Researcher: The target is a GNAT-family acetyltransferase domain protein from Bacillota.

Target sequence: MELVVKHFSRLSAEELFEIYKLRVSVFVVEQKCPYQEVDDADCVAYHIWLKDEDGIKAYARVLPPGVTFSTASIGRVIAVKRHCGLGSKIVAAAIRVAETELHAEEITIEAQVHARSLYEKLGFRQTSEEFLEDGIPHMQMQRKQQLSDCAEND

Starting minibinder: QEPYDRNSPRFQELRRLAQREADRDGFTAEVEIDPETGEPFAFLYQYDPGDPSNGVWRLRFLSDYQ

The two are predicted to dock like this:
């Protein structure tokens, strides 16, 4: 299994097509939520995914500060199989990308409530009351950078 | 408790192997524990200070070194 980390400017047309096919399949088709899923934030984002010979198995989008929040943010989280650690690994990768590529000291997300436990185990804490987004419960969560061997001297 | 055990033999062995690869190839290695499965895994990263969008990333498990 391979990790790919690319700024939008480095994506091939084929990579972008596969990312958008997956995102639209999940967030519009499966969730039955008609909205403009492909947005301008994609153009300034890091796109990260886990893949094997069968395609993309997990995906996330990492945004610089000042796009959706004053901090860096993670969104569009997809894991094609539950309970295999794919969601955990792609969010961990997204955190590392935000801290390394964007020098983020804090990360903000708007998470679906059903995923609270996943994000809490990765160091996020809830920072808003729950709210509905297109009928689906969400909440804001935040994570502050934690000690690591890499972060000690950056 | 088990998912966060950074002192385990499996974690320390992956850290050693990933650091050896990182030193050889000019990468920085970071080892994490999957909080859901307890599996240690490593990110290897090579930063391009002239173009941050051009960094190179690797994902490693213990099985990659056997």

Modeller: All structures and binding changes here are computed predictions, not measurements.

Researcher: What does Arg60→Lys do in the binder?

Modeller: Predicted binding is essentially unchanged. Neither side chain at this third-strand position keeps a contact with the target, so the starting sequence remains the working design.

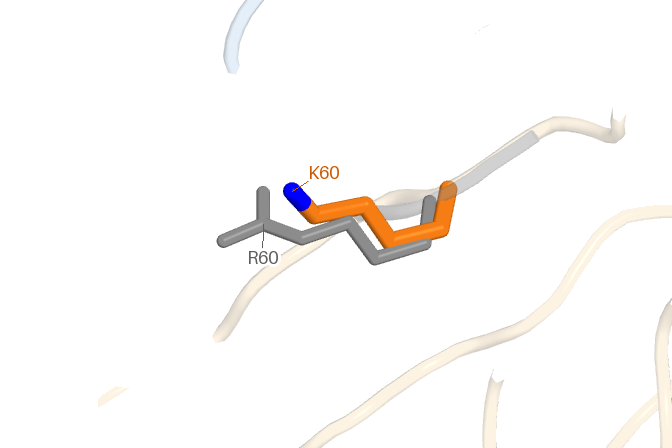
Arg60→Lys, with no target residue close enough to draw; close-ups show old side chains in gray, new ones in orange and target residues in blue. Each close-up shows one of several predicted models, with close polar atoms joined by dashes; the text follows the consensus of the predictions, so the two can differ.

Researcher: And Pro52→Ile, in a loop?

Modeller: That is predicted to weaken binding greatly. Proline only grazes the target's Tyr46 and Glu101, while isoleucine rests against both and reaches Val5 and Val97. But the binder's Tyr45 and Trp57 lose target Thr100, and its Glu39 loses a salt bridge to Lys89. The local gain may come at the cost of the wider fit.

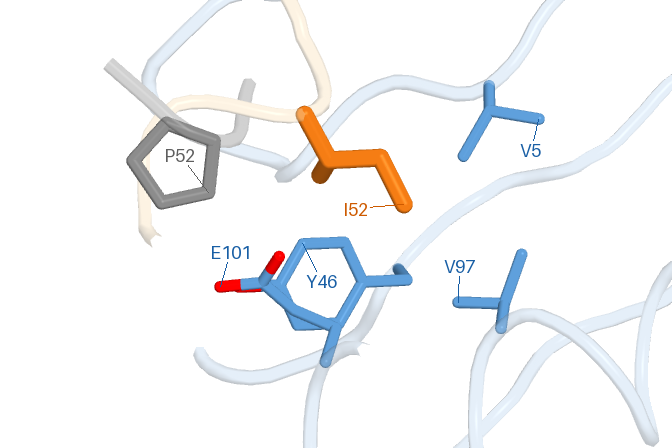
Pro52→Ile with target Val5, Tyr46, Val97 and Glu101.

Researcher: What about Phe43→Ile/Arg58→Lys?

Modeller: The modelled interaction stays about level, and the pair is not kept. Phe43, on the second strand, covers the target's Leu3, Ala92, Ala93 and Arg96; isoleucine reaches only the alanines. Lys58 brushes Leu3, and binder Trp57 loses its Thr100 contact and its hydrogen bond to Glu101. A smaller hydrophobic residue seems tolerable at 43, at least alongside Lys58.

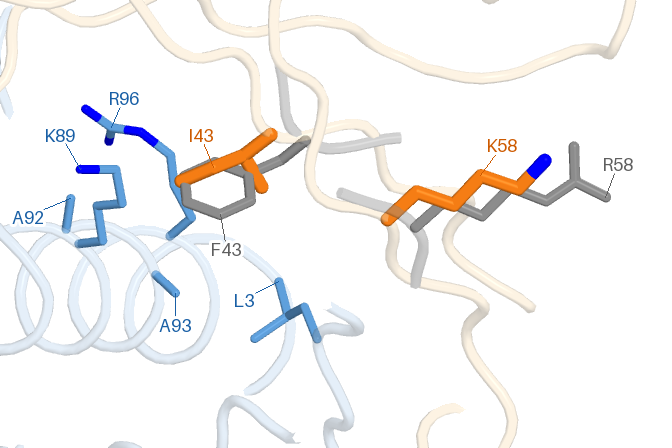
Phe43→Ile/Arg58→Lys with target Leu3, Lys89, Ala92, Ala93 and Arg96.

Researcher: How does Glu36→Lys/Phe43→Asn fare?

Modeller: It is predicted to bind far worse, and the model cannot place it reliably. Loop residue Glu36 had hydrogen-bonded to target Ser88. Lysine reverses its charge, while asparagine offers a polar amide to the greasy patch Phe43 covered. Either could be responsible.

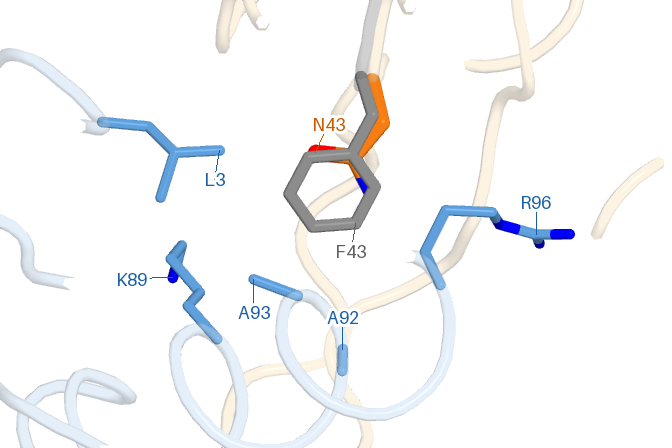
Phe43→Asn with target Leu3, Lys89, Ala92, Ala93 and Arg96.

Researcher: And Tyr45→Gln, further along the second strand?

Modeller: The modelled interaction gets much weaker, with no dependable binding arrangement. Tyrosine lies against the target's Thr100 and Glu101, and flexible glutamine probably cannot replace its broad, flat surface.

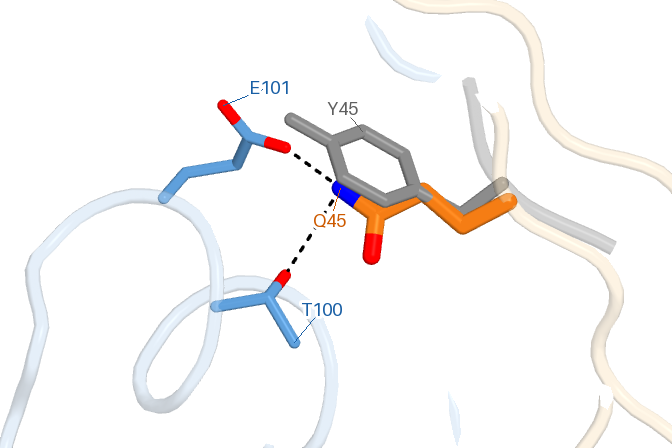
Tyr45→Gln with target Thr100 and Glu101.

Researcher: What happens with Tyr45→Asp/Phe61→Tyr?

Modeller: These are predicted to impair binding severely, again leaving the placement uncertain. Aspartate removes the ring and would bring negative charge near target Glu101. Loop residue Phe61, which leaned on target Lys89, gains a hydroxyl. Losing Tyr45 could be enough, given the glutamine result, but the two effects are not separated.

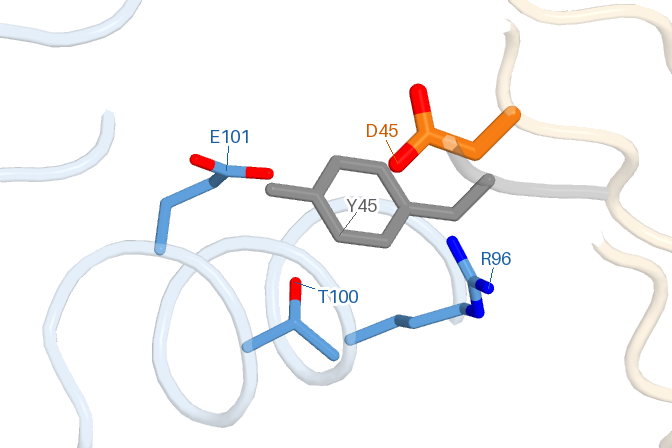
Tyr45→Asp with target Arg96, Thr100 and Glu101.

Researcher: What about Tyr47→Arg, in the following loop?

Modeller: It is predicted to improve binding and becomes the working design. Tyrosine only skims the target's Glu101 and His103, and arginine holds no lasting contact, though binder Tyr45 now meets target Arg96. A positive charge may suit the vicinity of Glu101, but the contacts do not really explain the gain.

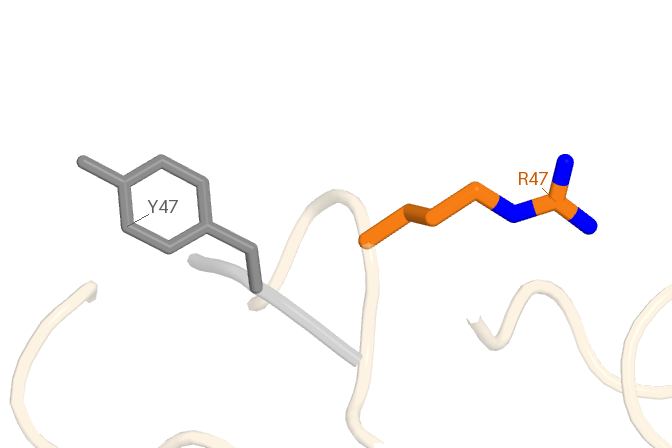
Tyr47→Arg, with no target residue close enough to draw.

Researcher: On that background, what does Phe41→Tyr do?

Modeller: Predicted binding weakens sharply. Both rings sit against target Lys89 from the second strand, but binder Asp34 no longer nestles against that lysine, Tyr45 loses Arg96, and Asn54 loses its hydrogen bond to Arg10. The added hydroxyl may shift how the binder sits.

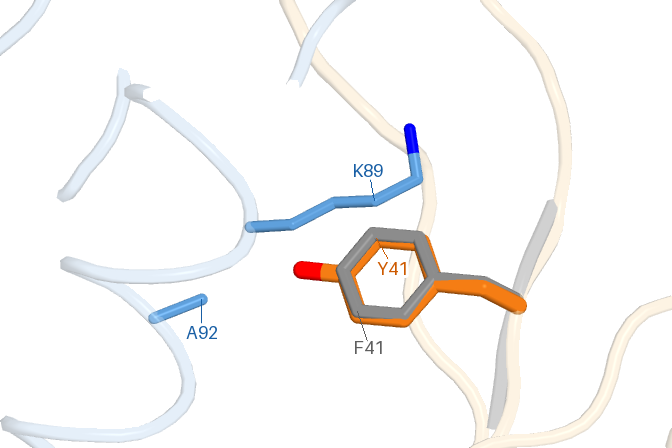
Phe41→Tyr with target Lys89 and Ala92.

Researcher: And Phe43→Tyr?

Modeller: This design is predicted to bind much worse and finds no convincing position on the target. In the working design, Phe43 covers target Leu3, Ala92 and Ala93, whose side chains offer a hydroxyl no partner. Together with the isoleucine and asparagine designs, this suggests a preference for purely nonpolar groups.

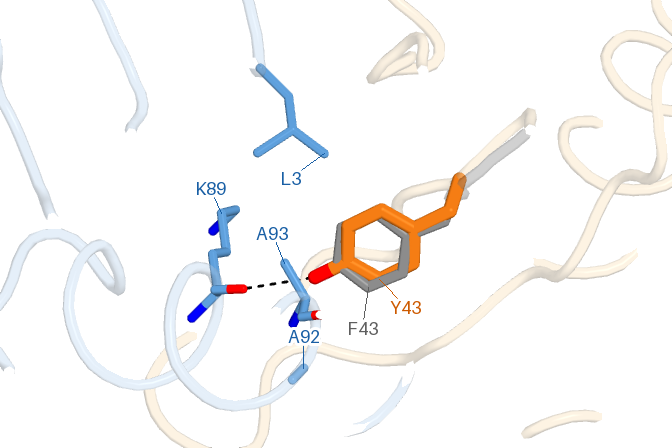
Phe43→Tyr with target Leu3, Lys89, Ala92 and Ala93.

Researcher: How about Asp34→Glu, on the first strand?

Modeller: It is predicted to weaken binding substantially. Aspartate hydrogen-bonds to target Ser88 and forms a salt bridge with Lys89. Glutamate keeps the hydrogen bond and touches Gly85 and Lys89, but the salt bridge is gone, and new hydrophobic contacts elsewhere do not compensate. The extra methylene probably misplaces the charge.

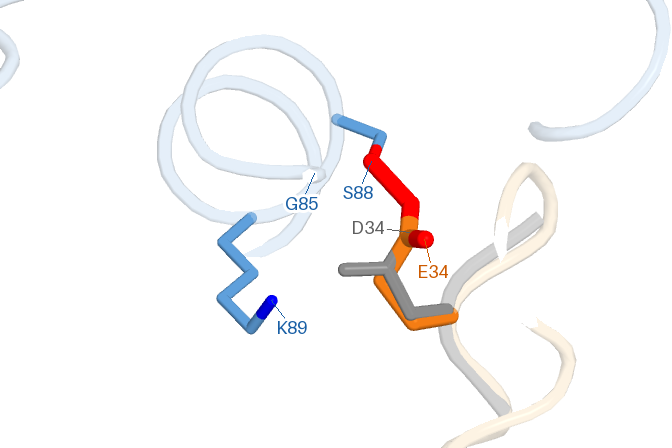
Asp34→Glu with target Gly85, Ser88 and Lys89.

Researcher: And Asp34→His?

Modeller: The modelled interaction gets far weaker, and no clear docking emerges. Histidine can form hydrogen bonds, but it is bulkier and lacks the negative charge that paired with target Lys89.

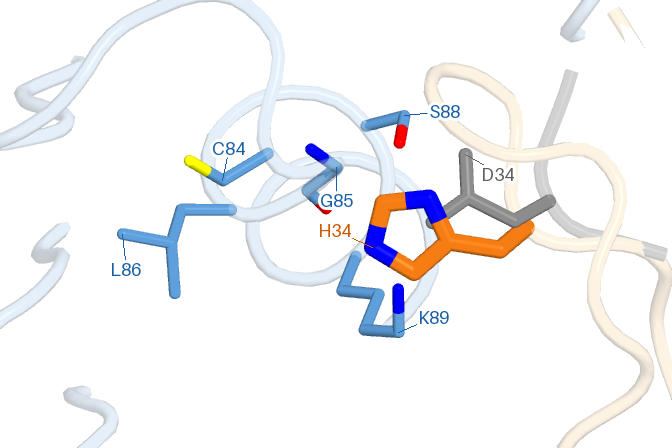
Asp34→His with target Cys84, Gly85, Leu86, Ser88 and Lys89.

Researcher: What about Asp34→Gly?

Modeller: That too is predicted to impair binding heavily, with no reliable placement. Glycine has no side chain for target Ser88 or Lys89 and may loosen the strand. All three replacements point to a need for both aspartate's charge and its short reach.

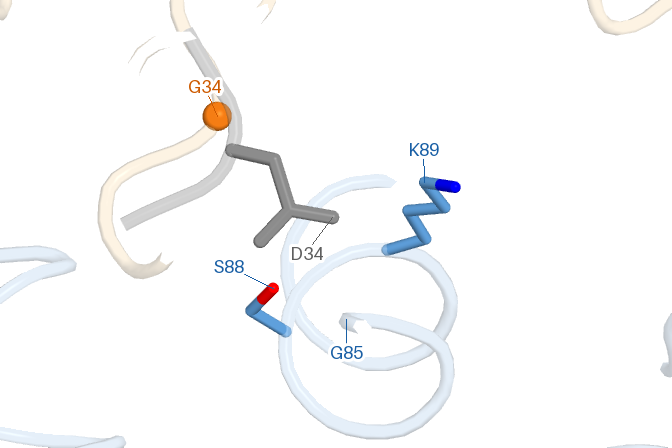
Asp34→Gly with target Gly85, Ser88 and Lys89.

Researcher: What does Gly55→Pro/Arg58→Lys do?

Modeller: The pair is predicted to strengthen binding, and both join Arg47 in the working design. Glycine had no stable contact, whereas proline fits against the target's Val5 and Glu101; position 58 stays clear before and after. In the loop, binder Asp51 gains a salt bridge to target Arg10 and Ser53 settles against that arginine, while Asn54 trades its hydrogen bond there for contact with Lys6. Proline may stiffen the loop in a useful shape, though a contribution from Lys58 cannot be excluded.

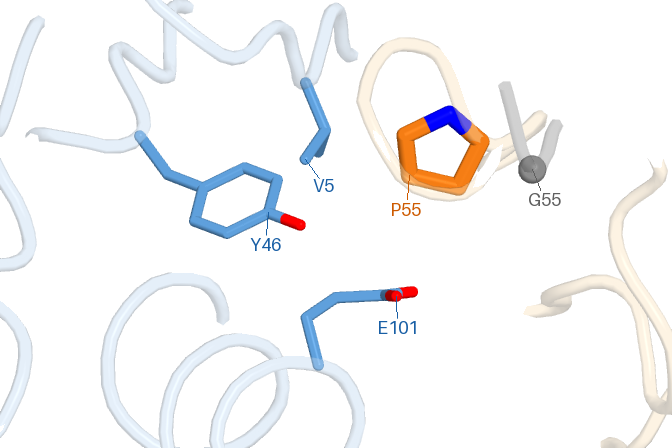
Gly55→Pro with target Val5, Tyr46 and Glu101.

Researcher: And Leu59→Ala, on the third strand?

Modeller: Binding is predicted to be much worse. Leucine only lightly meets the target's Leu3 and Leu50, and alanine still touches Leu3. Some contacts appear elsewhere, but binder Glu32 and Glu39 lose their salt bridges to Arg96 and Lys89, and Phe43 leaves Ala92. Leucine's bulk may support the sheet or set its angle against the target.

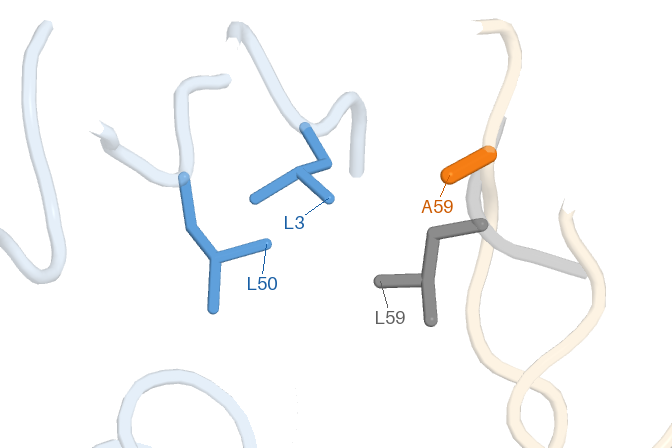
Leu59→Ala with target Leu3 and Leu50.

Researcher: How does Arg15→Lys/Glu39→Lys fare?

Modeller: The modelled interaction becomes far weaker. Arg15, in the binder's helix, forms a salt bridge with target Glu152, and Glu39, on the second strand, forms one with Lys89. Neither new lysine holds a contact. Putting like charge near Lys89 is a plausible cause, but so is losing arginine's reach.

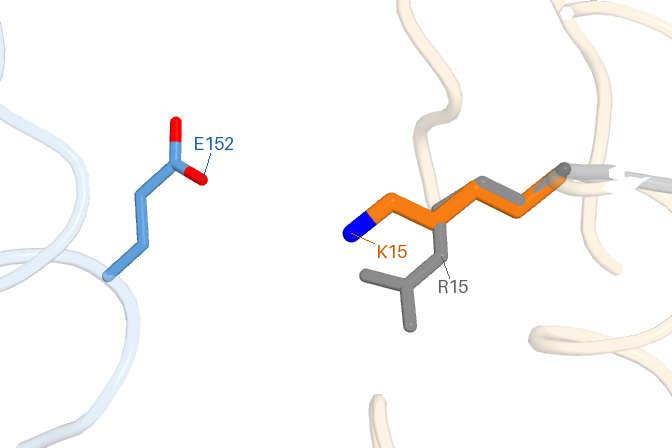
Arg15→Lys with target Glu152.

Researcher: And Asp51→Ala?

Modeller: It is predicted to weaken binding. Alanine cannot make the salt bridge to target Arg10, and binder Ser53 and Asn54 lose their contacts with Arg10 and Lys6. The aspartate appears to tether this loop, so it stays.

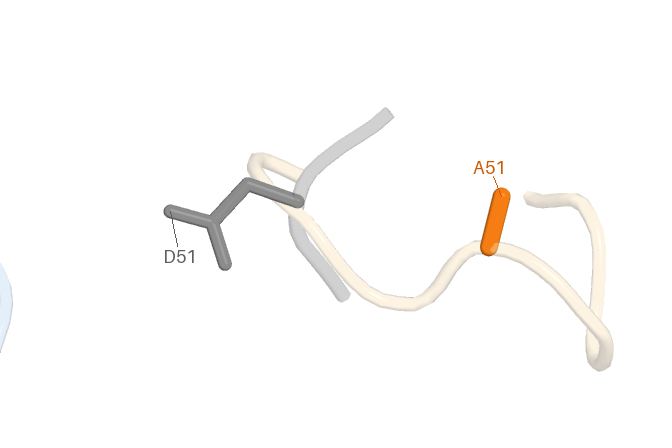
Asp51→Ala, with no target residue close enough to draw.

Researcher: Which design comes out best overall?

Modeller: The one carrying Tyr47→Arg/Gly55→Pro/Arg58→Lys. It is predicted to bind far better than the start, with a confidently modelled interface.

Its sequence: QEPYDRNSPRFQELRRLAQREADRDGFTAEVEIDPETGEPFAFLYQRDPGDPSNPVWKLRFLSDYQ

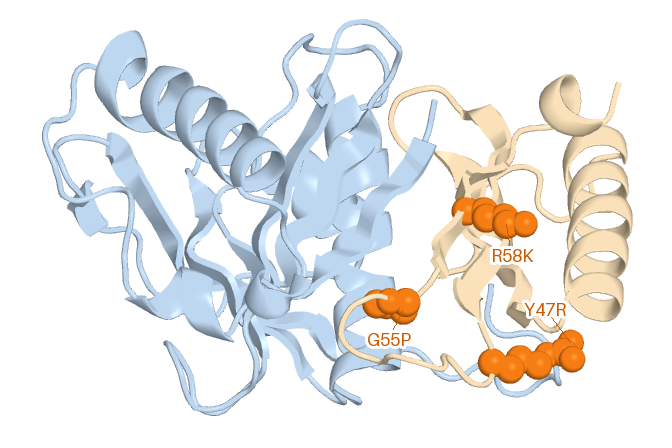
The final complex, with the target in pale blue, the binder in pale orange and side chains that differ from the start as orange spheres.

Researcher: What does this target want from a binder?

Modeller: The predictions favor a hydrophobic sheet face bordered by well-placed charges. Binder Phe43 and Trp57 cover the surface around target Leu3, Val5, Ala92, Ala93 and Val97, although Trp57 itself was never varied. Phe41 rests on target Lys89 and Tyr45 on Thr100, with Leu59 apparently lending support.

Acidic side chains meet the target's basic ones: Asp34 and Glu39 at Lys89, Glu30 and Glu32 at Arg96, and Asp51 at Arg10. Binder Arg6 and Arg15 pair with target Glu152. The favored loop has arginine at 47 and proline at 52 and 55.

The predictions argue against adding hydroxyls at 41 or 43, removing the ring at 45, shrinking Leu59, replacing Asp34 even with glutamate, or giving up salt bridges at the rim. Extra local contacts are not enough when the rest of the interface shifts to accommodate them.